Recognition of a Roseobacteraceae thioesterase by a minibinder

This site on a thioesterase family protein from Roseobacteraceae asks three kinds of chemistry of one small partner. Nonpolar helical surfaces need covering, an exposed strand edge needs backbone hydrogen bonds, and scattered charges need counterparts or access to water. The structures and binding outcomes described here are all computed, and none is measured in an assay.

Target sequence: MKQDLQIGQCHTLTSVAEPSRSAMALASQGEALPDVFATPFMIADMERACAALLDPLLNSNEVSVGARIEVSHTAPTPIGSAVSATATFTEHAGALYWFDVIAQDAAGQIGKGRIARAIVDRATLMSTAGARG

Starting binder, 75 residues: SSEEEFEELLANMSFFEFAVEMFEEAEKNGEDTSELKKFFRKFFGENGFFGDNSTYVITFSPEMYAEMLKLFRKS

Predicted complex (target, then binder):
Amino acid sequence: MKQDLQIGQCHTLTSVAEPSRSAMALASQGEALPDVFATPFMIADMERACAALLDPLLNSNEVSVGARIEVSHTAPTPIGSAVSATATFTEHAGALYWFDVIAQDAAGQIGKGRIARAIVDRATLMSTAGARG
Amino acid sequence: SSEEEFEELLANMSFFEFAVEMFEEAEKNGEDTSELKKFFRKFFGENGFFGDNSTYVITFSPEMYAEMLKLFRKS
Repeated sequence: MKQDLQIGQCHTLTSVAEPSRSAMALASQGEALPDVFATPFMIADMERACAALLDPLLNSNEVSVGARIEVSHTAPTPIGSAVSATATFTEHAGALYWFDVIAQDAAGQIGKGRIARAIVDRATLMSTAGARG
Repeated sequence: SSEEEFEELLANMSFFEFAVEMFEEAEKNGEDTSELKKFFRKFFGENGFFGDNSTYVITFSPEMYAEMLKLFRKS
């Protein structure tokens, strides 16, 4: 990475809780899950917001990848509602970039926590993943 | 190749972002999503998924990225 992030730098990603993002869409046959915005999609929005802060700073051979997720999903969101995820850079510690993350809907906060991302060489990541598979 | 396609997706996406995109694409095309659903359940268990005040702590490992590669090859 050619330059570092500034502490407090933030990015907000907005989306809609589409029917394909419902907990019901993830249900196995016979399972009763509610028709509300599913946790994996909230986390993906949070990660995308973190990645958006890092992407402009990456060299052409670099990617950012998730290293750790520590988040709570604290309120359900109806399908059809707008949702947002805001990432705020808080710390570069060793190999990790840490972000505070907040997700919101029209009624307020629906999730929060922190996420660490690492910047890695693309070829090294693929070599390591391939060796495990 | 499928490995080159996977590398390009990882270059532009996070771990869950990639899994979500794979799921959304499979749903749009009417493809089988059962393996992708099992993948999500591995992280969230039977009782998560919907803002039930659950807290998640996930540490990513090479095994998790290798599993994503296998899921991409199946889709």

The binder's second and third helices and the loop after them cover the target's surface around L26 and P40. Its single strand pairs with target residues 67 to 73, and its first and last helices lie against the target's C-terminal helix. Each variant is compared with its parent, the best design so far.

F50M leaves predicted binding about where it is. In the binder's loop, phenylalanine packs against target P34 and V36 and makes a backbone hydrogen bond to T39. Methionine retains only the P34 contact, yet this flexible nonpolar chain seems an adequate substitute. The change is not kept.

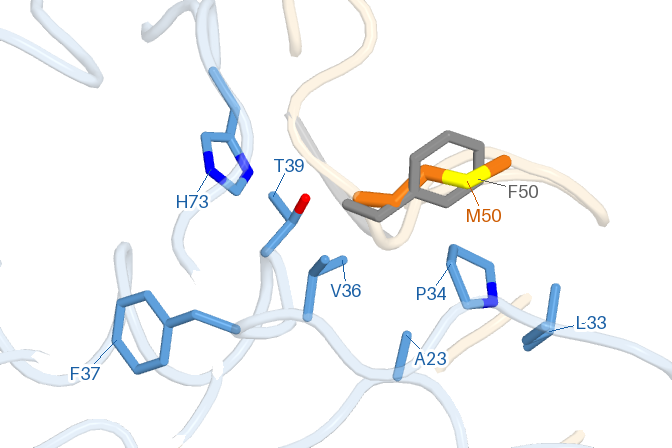
F50M beside target P34, V36 and T39, with the old side chain gray, the new one orange and target residues blue. Here and below, any dashes link polar atoms that lie close in one sampled model; the description keeps to bonds found in a majority of the models.

With S54G, the parent is expected to be matched as a binder, and it stays. This strand position bonds to target H73 through its backbone, which glycine does equally, so the serine hydroxyl appears dispensable.

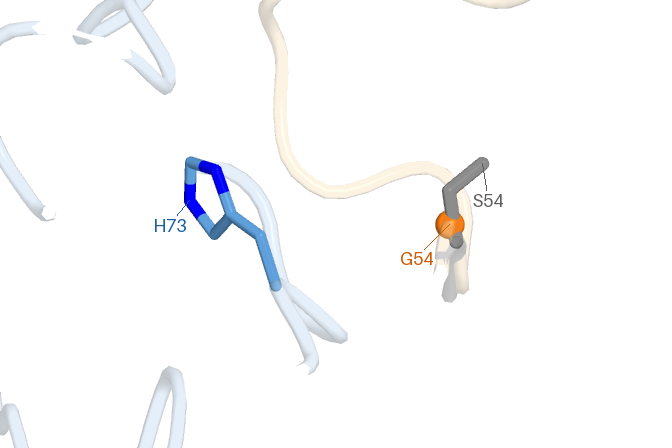
S54G beside target H73.

The prediction places S14A with F16P level with the parent, and neither is adopted. Binder residue 14 gives up its packing on target E47 and just grazes R117. At position 16, in the second helix, phenylalanine covers target I43, A44 and I69 and donates a backbone hydrogen bond to E47. Proline, lacking an amide hydrogen, only rests against E47. The contacts do not explain why so large a loss is tolerated.

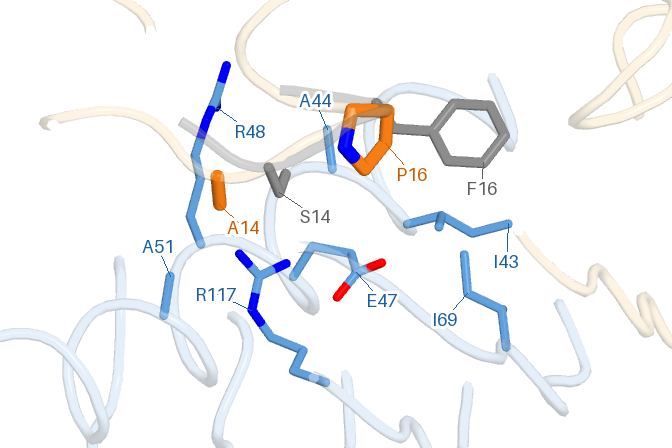
S14A and F16P near target I43, A44, E47, I69 and R117.

A11E with G51S has no clear effect on modelled binding. The first-helix glutamate forms a salt bridge with target R122, which alanine hardly reaches. The loop serine lies against target H73, T74 and A75, replacing glycine's backbone bond to H73. Binder F16 also loses its bond to target E47, so gains and losses may cancel. The parent stands.

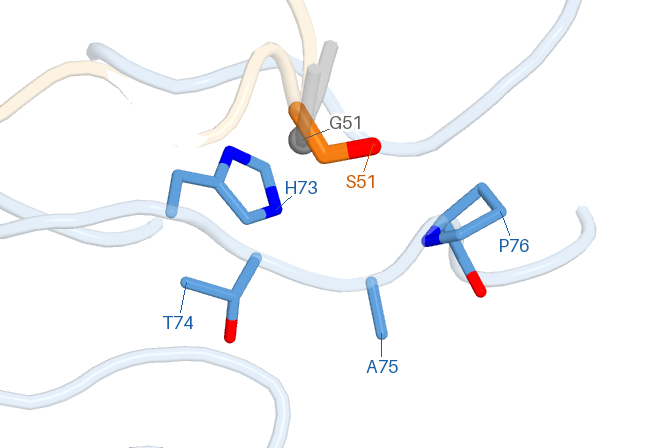
G51S beside target H73, T74 and A75.

Following E7A and T59E, predicted binding is enhanced. Position 7, in the first helix, packs on target M126 before and after, but alanine brings no charge to that nonpolar side chain. On the binder's strand, a hydrogen bond from threonine to target R68 becomes a salt bridge from glutamate. Either could account for the gain, and both are carried forward.

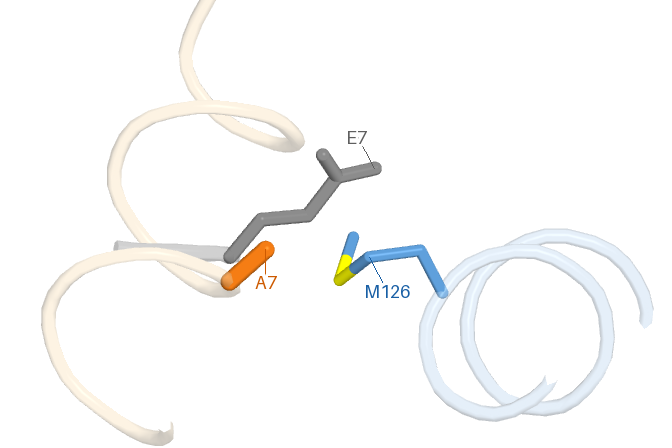
E7A beside target M126.

For R73S, the direction of computed binding is downward. Neither residue at this position in the binder's last helix holds a steady contact with the target. Elsewhere, binder F6, L10 and E63 lose their packing on target M126, L125 and R132, respectively. Arginine may help position the terminal helices indirectly, and it is retained.

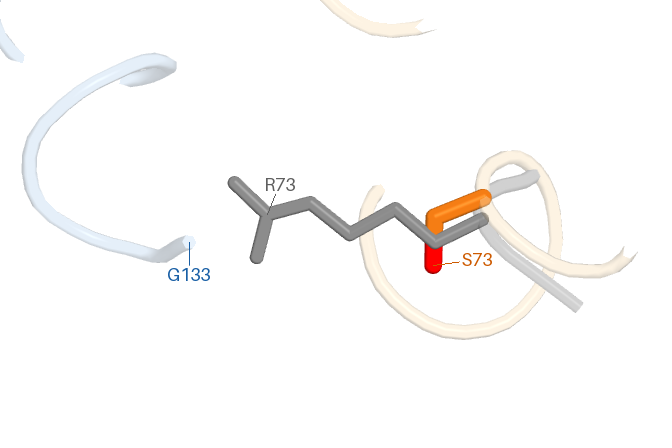
R73S near target G133.

K37Y is expected to bind about as well as the parent. The third-helix lysine packs on target L26 and hydrogen bonds to the backbone of A27. Tyrosine instead lies against target S28 and bonds to E31. One set of contacts apparently substitutes for another, and lysine stays.

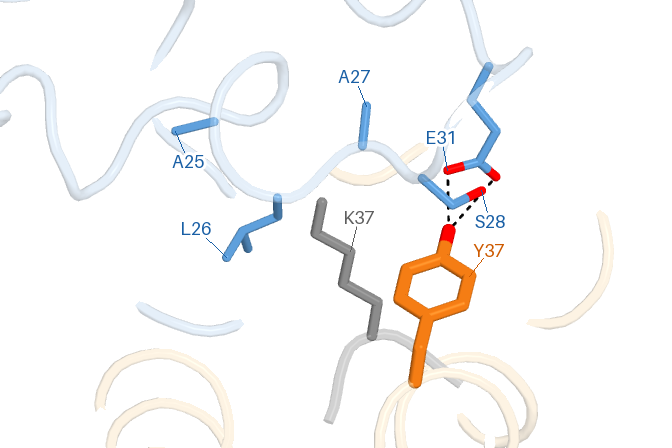
K37Y among target L26, A27, S28 and E31.

The model ranks F50L below the parent, so it is dropped. Leucine keeps the contact with target P34 but loses V36 and the backbone bond to T39. Methionine loses the same contacts without penalty, so these alone cannot be the cause. Branched leucine may fit the loop less easily, and binder F16 also comes away from target E47.

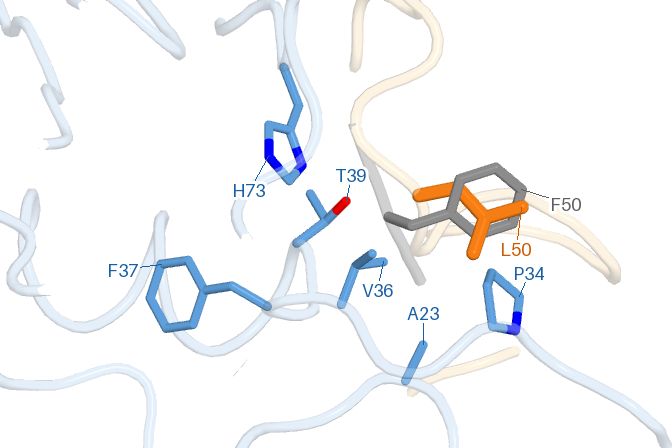
F50L beside target P34, V36 and T39.

F15Y weakens predicted binding and is set aside. This second-helix phenylalanine only brushes target E47, and tyrosine makes no lasting contact. Binder F6, L10 and F16 lose packing on target M126, L125 and E47, suggesting that the added hydroxyl disturbs the way the helices sit.

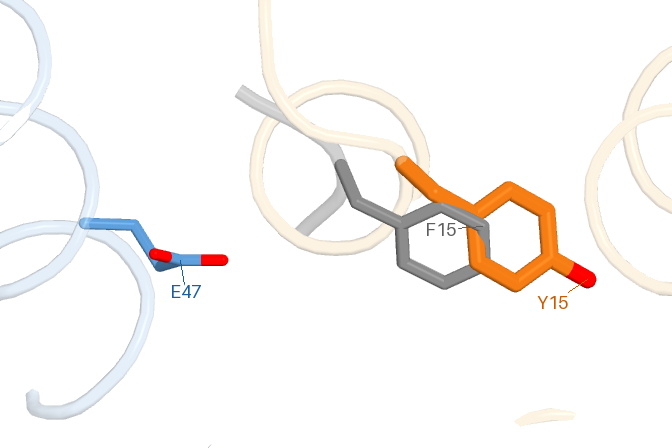
F15Y near target E47.

After F49M and I58Y, modelled binding is reduced. In the binder's loop, phenylalanine covers target L26, L33 and P40, whereas methionine covers only L26. The backbone pairing with target T39 survives, as does that of strand residue 58 with target I69. Thinner packing or the bulkier tyrosine could be responsible, and both changes are discarded.

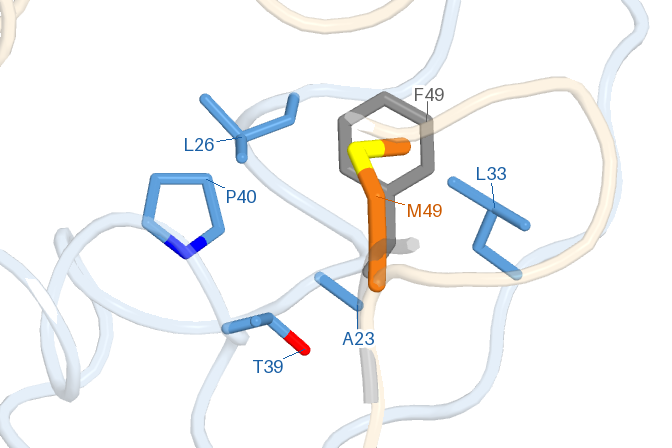
F49M among target L26, L33, T39 and P40.

F49L moves predicted binding upward. Leucine releases target L33 but holds L26, P40 and the backbone pairing with T39, while binder E8 gains a salt bridge to target R122. The nonpolar patch evidently needs no aromatic ring here, and a compact side chain may let the binder settle better. This variant becomes the parent.

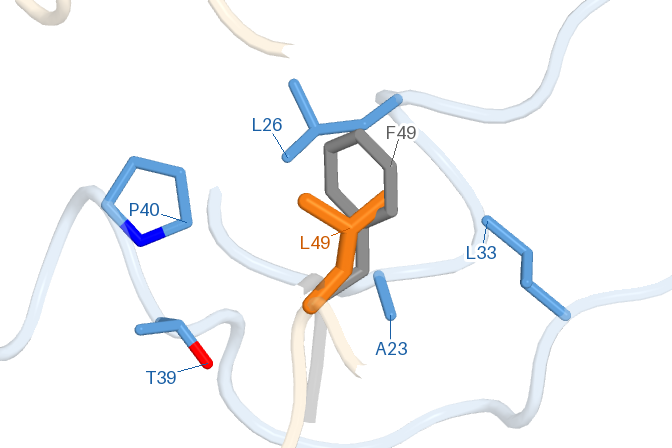
F49L among target L26, L33, T39 and P40.

Against F16M, the parent is predicted to be by far the better binder. Methionine keeps target I43, A44 and the backbone bond to E47, but trades packing on E47 and I69 for P40. Binder S14 also loses a hydrogen bond to target R117. Since the proline variant lacks the I69 contact too, that loss is an insufficient explanation. Methionine's flexibility may be the liability, as phenylalanine and proline both have rigid rings. F16 stays.

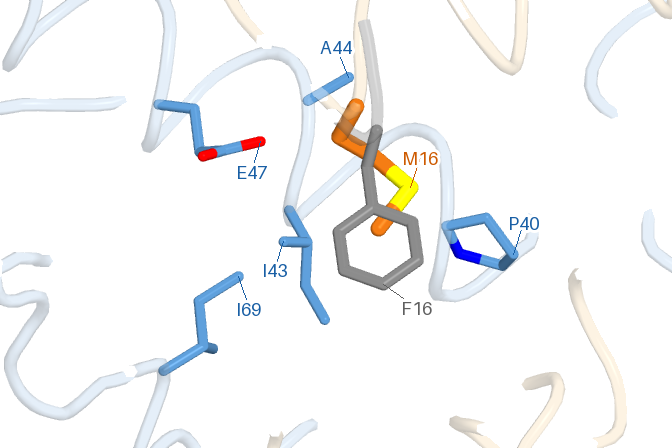
F16M among target P40, I43, A44, E47 and I69.

The calculation puts A7L below the parent. Leucine packs on target M126 just as alanine does, with no new partner for its extra bulk. Farther away, binder S14 switches its hydrogen bond from target R117 to E47, and binder E24 loses one to target S20. The larger side chain may shift the first helix, and alanine is kept.

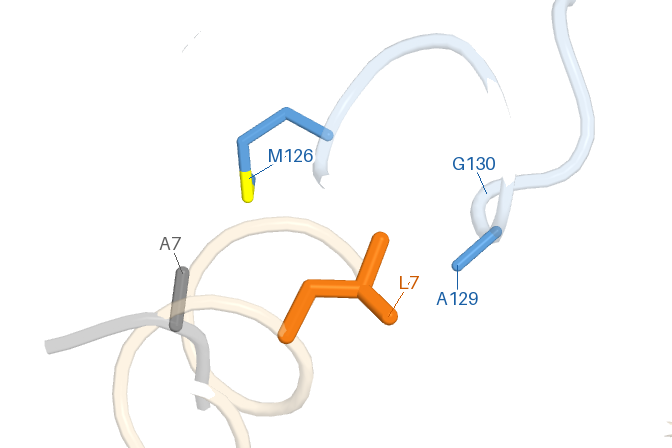
A7L beside target M126, A129 and G130.

E46V lowers expected binding and is not adopted. The loop glutamate sits near target E31, a like charge, while valine only skims E31 and L33. Any relief of repulsion seems outweighed, perhaps because a β-branched residue suits this loop poorly. Binder L10, S14 and F16 lose contacts with target L125, R117 and E47.

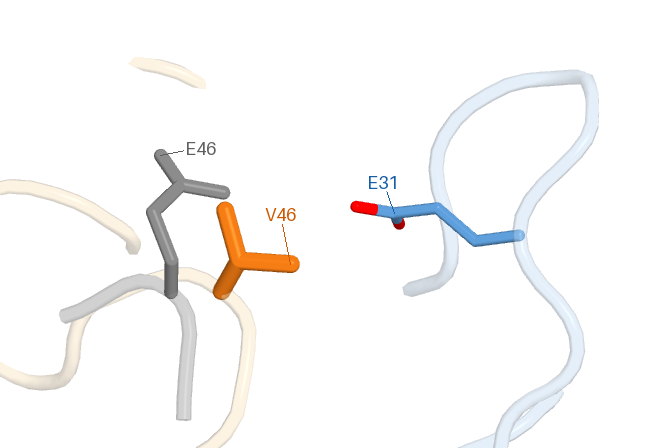
E46V near target E31.

Following V20T, computed binding is stronger. Threonine has nearly valine's shape and preserves the second helix's packing on target P40 and F41, though not on A44. Binder E24 and N53 gain packing on target S20 and T74. The hydroxyl has no evident partner on the target, so the benefit may be indirect. The change is carried forward.

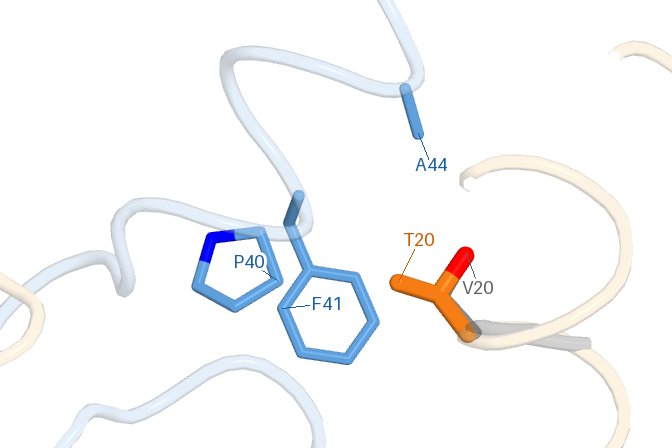
V20T beside target P40, F41 and A44.

F16M with F50A sends predicted binding sharply downward. Methionine again exchanges packing on target E47 and I69 for P40. Alanine at loop position 50 touches target P34 but loses V36 and the bond to T39. F16M alone is already very costly in the previous parent, so alanine's share is unknown. Neither change is kept.

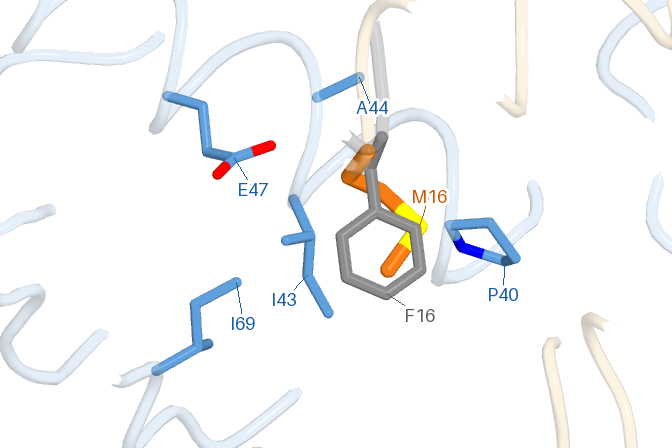
F16M, from the variant with F50A, among target P40, I43, A44, E47 and I69.

With F16M and E63D, the parent is expected to remain the better binder. Methionine makes the same exchange as before, while the shorter aspartate in the last helix keeps both packing and a salt bridge with target R132. Methionine is the likelier cause, though the contacts do not show why this decline is milder than in its other variants. Both changes are left behind.

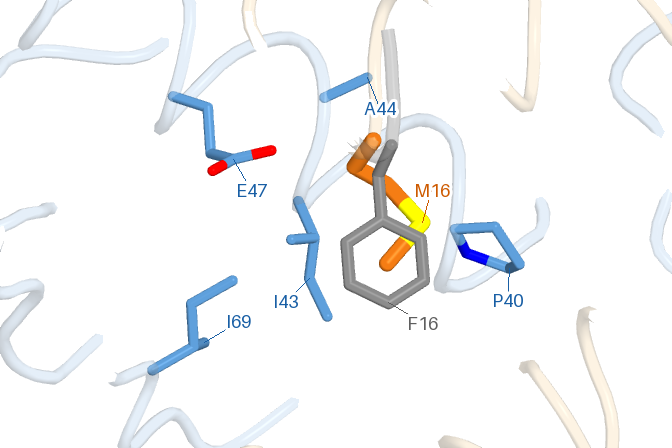
F16M, from the variant with E63D, among target P40, I43, A44, E47 and I69.

The best design overall carries E7A, V20T, F49L and T59E. Its interface is modelled with confidence, and it is predicted to bind far better than the starting design.

Final binder: SSEEEFAELLANMSFFEFATEMFEEAEKNGEDTSELKKFFRKFFGENGLFGDNSTYVIEFSPEMYAEMLKLFRKS

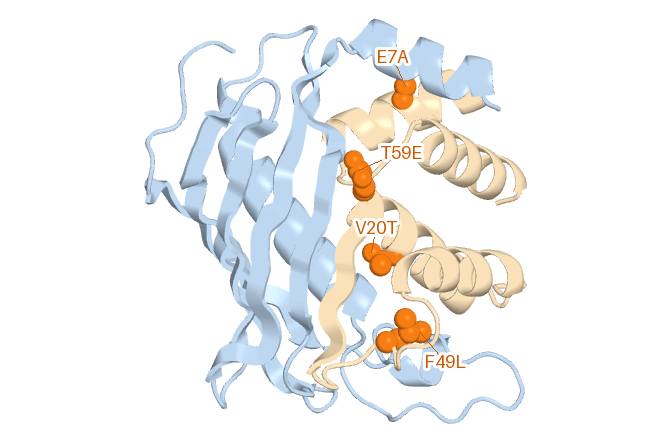
The final complex, with the target pale blue, the binder pale orange and the side chains that differ from the start as orange spheres.

For this target, the predictions favor a nonpolar center with backbone pairing beside it. Binder F16 covers target I43, A44 and I69, while binder F23, F40, F44 and L49 cover the patch around target L26 and P40. Leucine is preferred to phenylalanine at 49, threonine to valine at 20, and phenylalanine or methionine to leucine at 50. The binder's strand continues the target's sheet along A67 to H73, where position 54 needs little beyond its backbone.

Around this center, the favored design sets binder E8, E17, E24, E59 and E63 against target R122, R48, R21, R68 and R132, respectively, although no single bridge is shown to be essential. It places a small alanine at 7 against target M126. The predictions argue against methionine at 16 and leucine at 7, and against F15Y, E46V and R73S, which show that binder positions with little direct contact can still matter.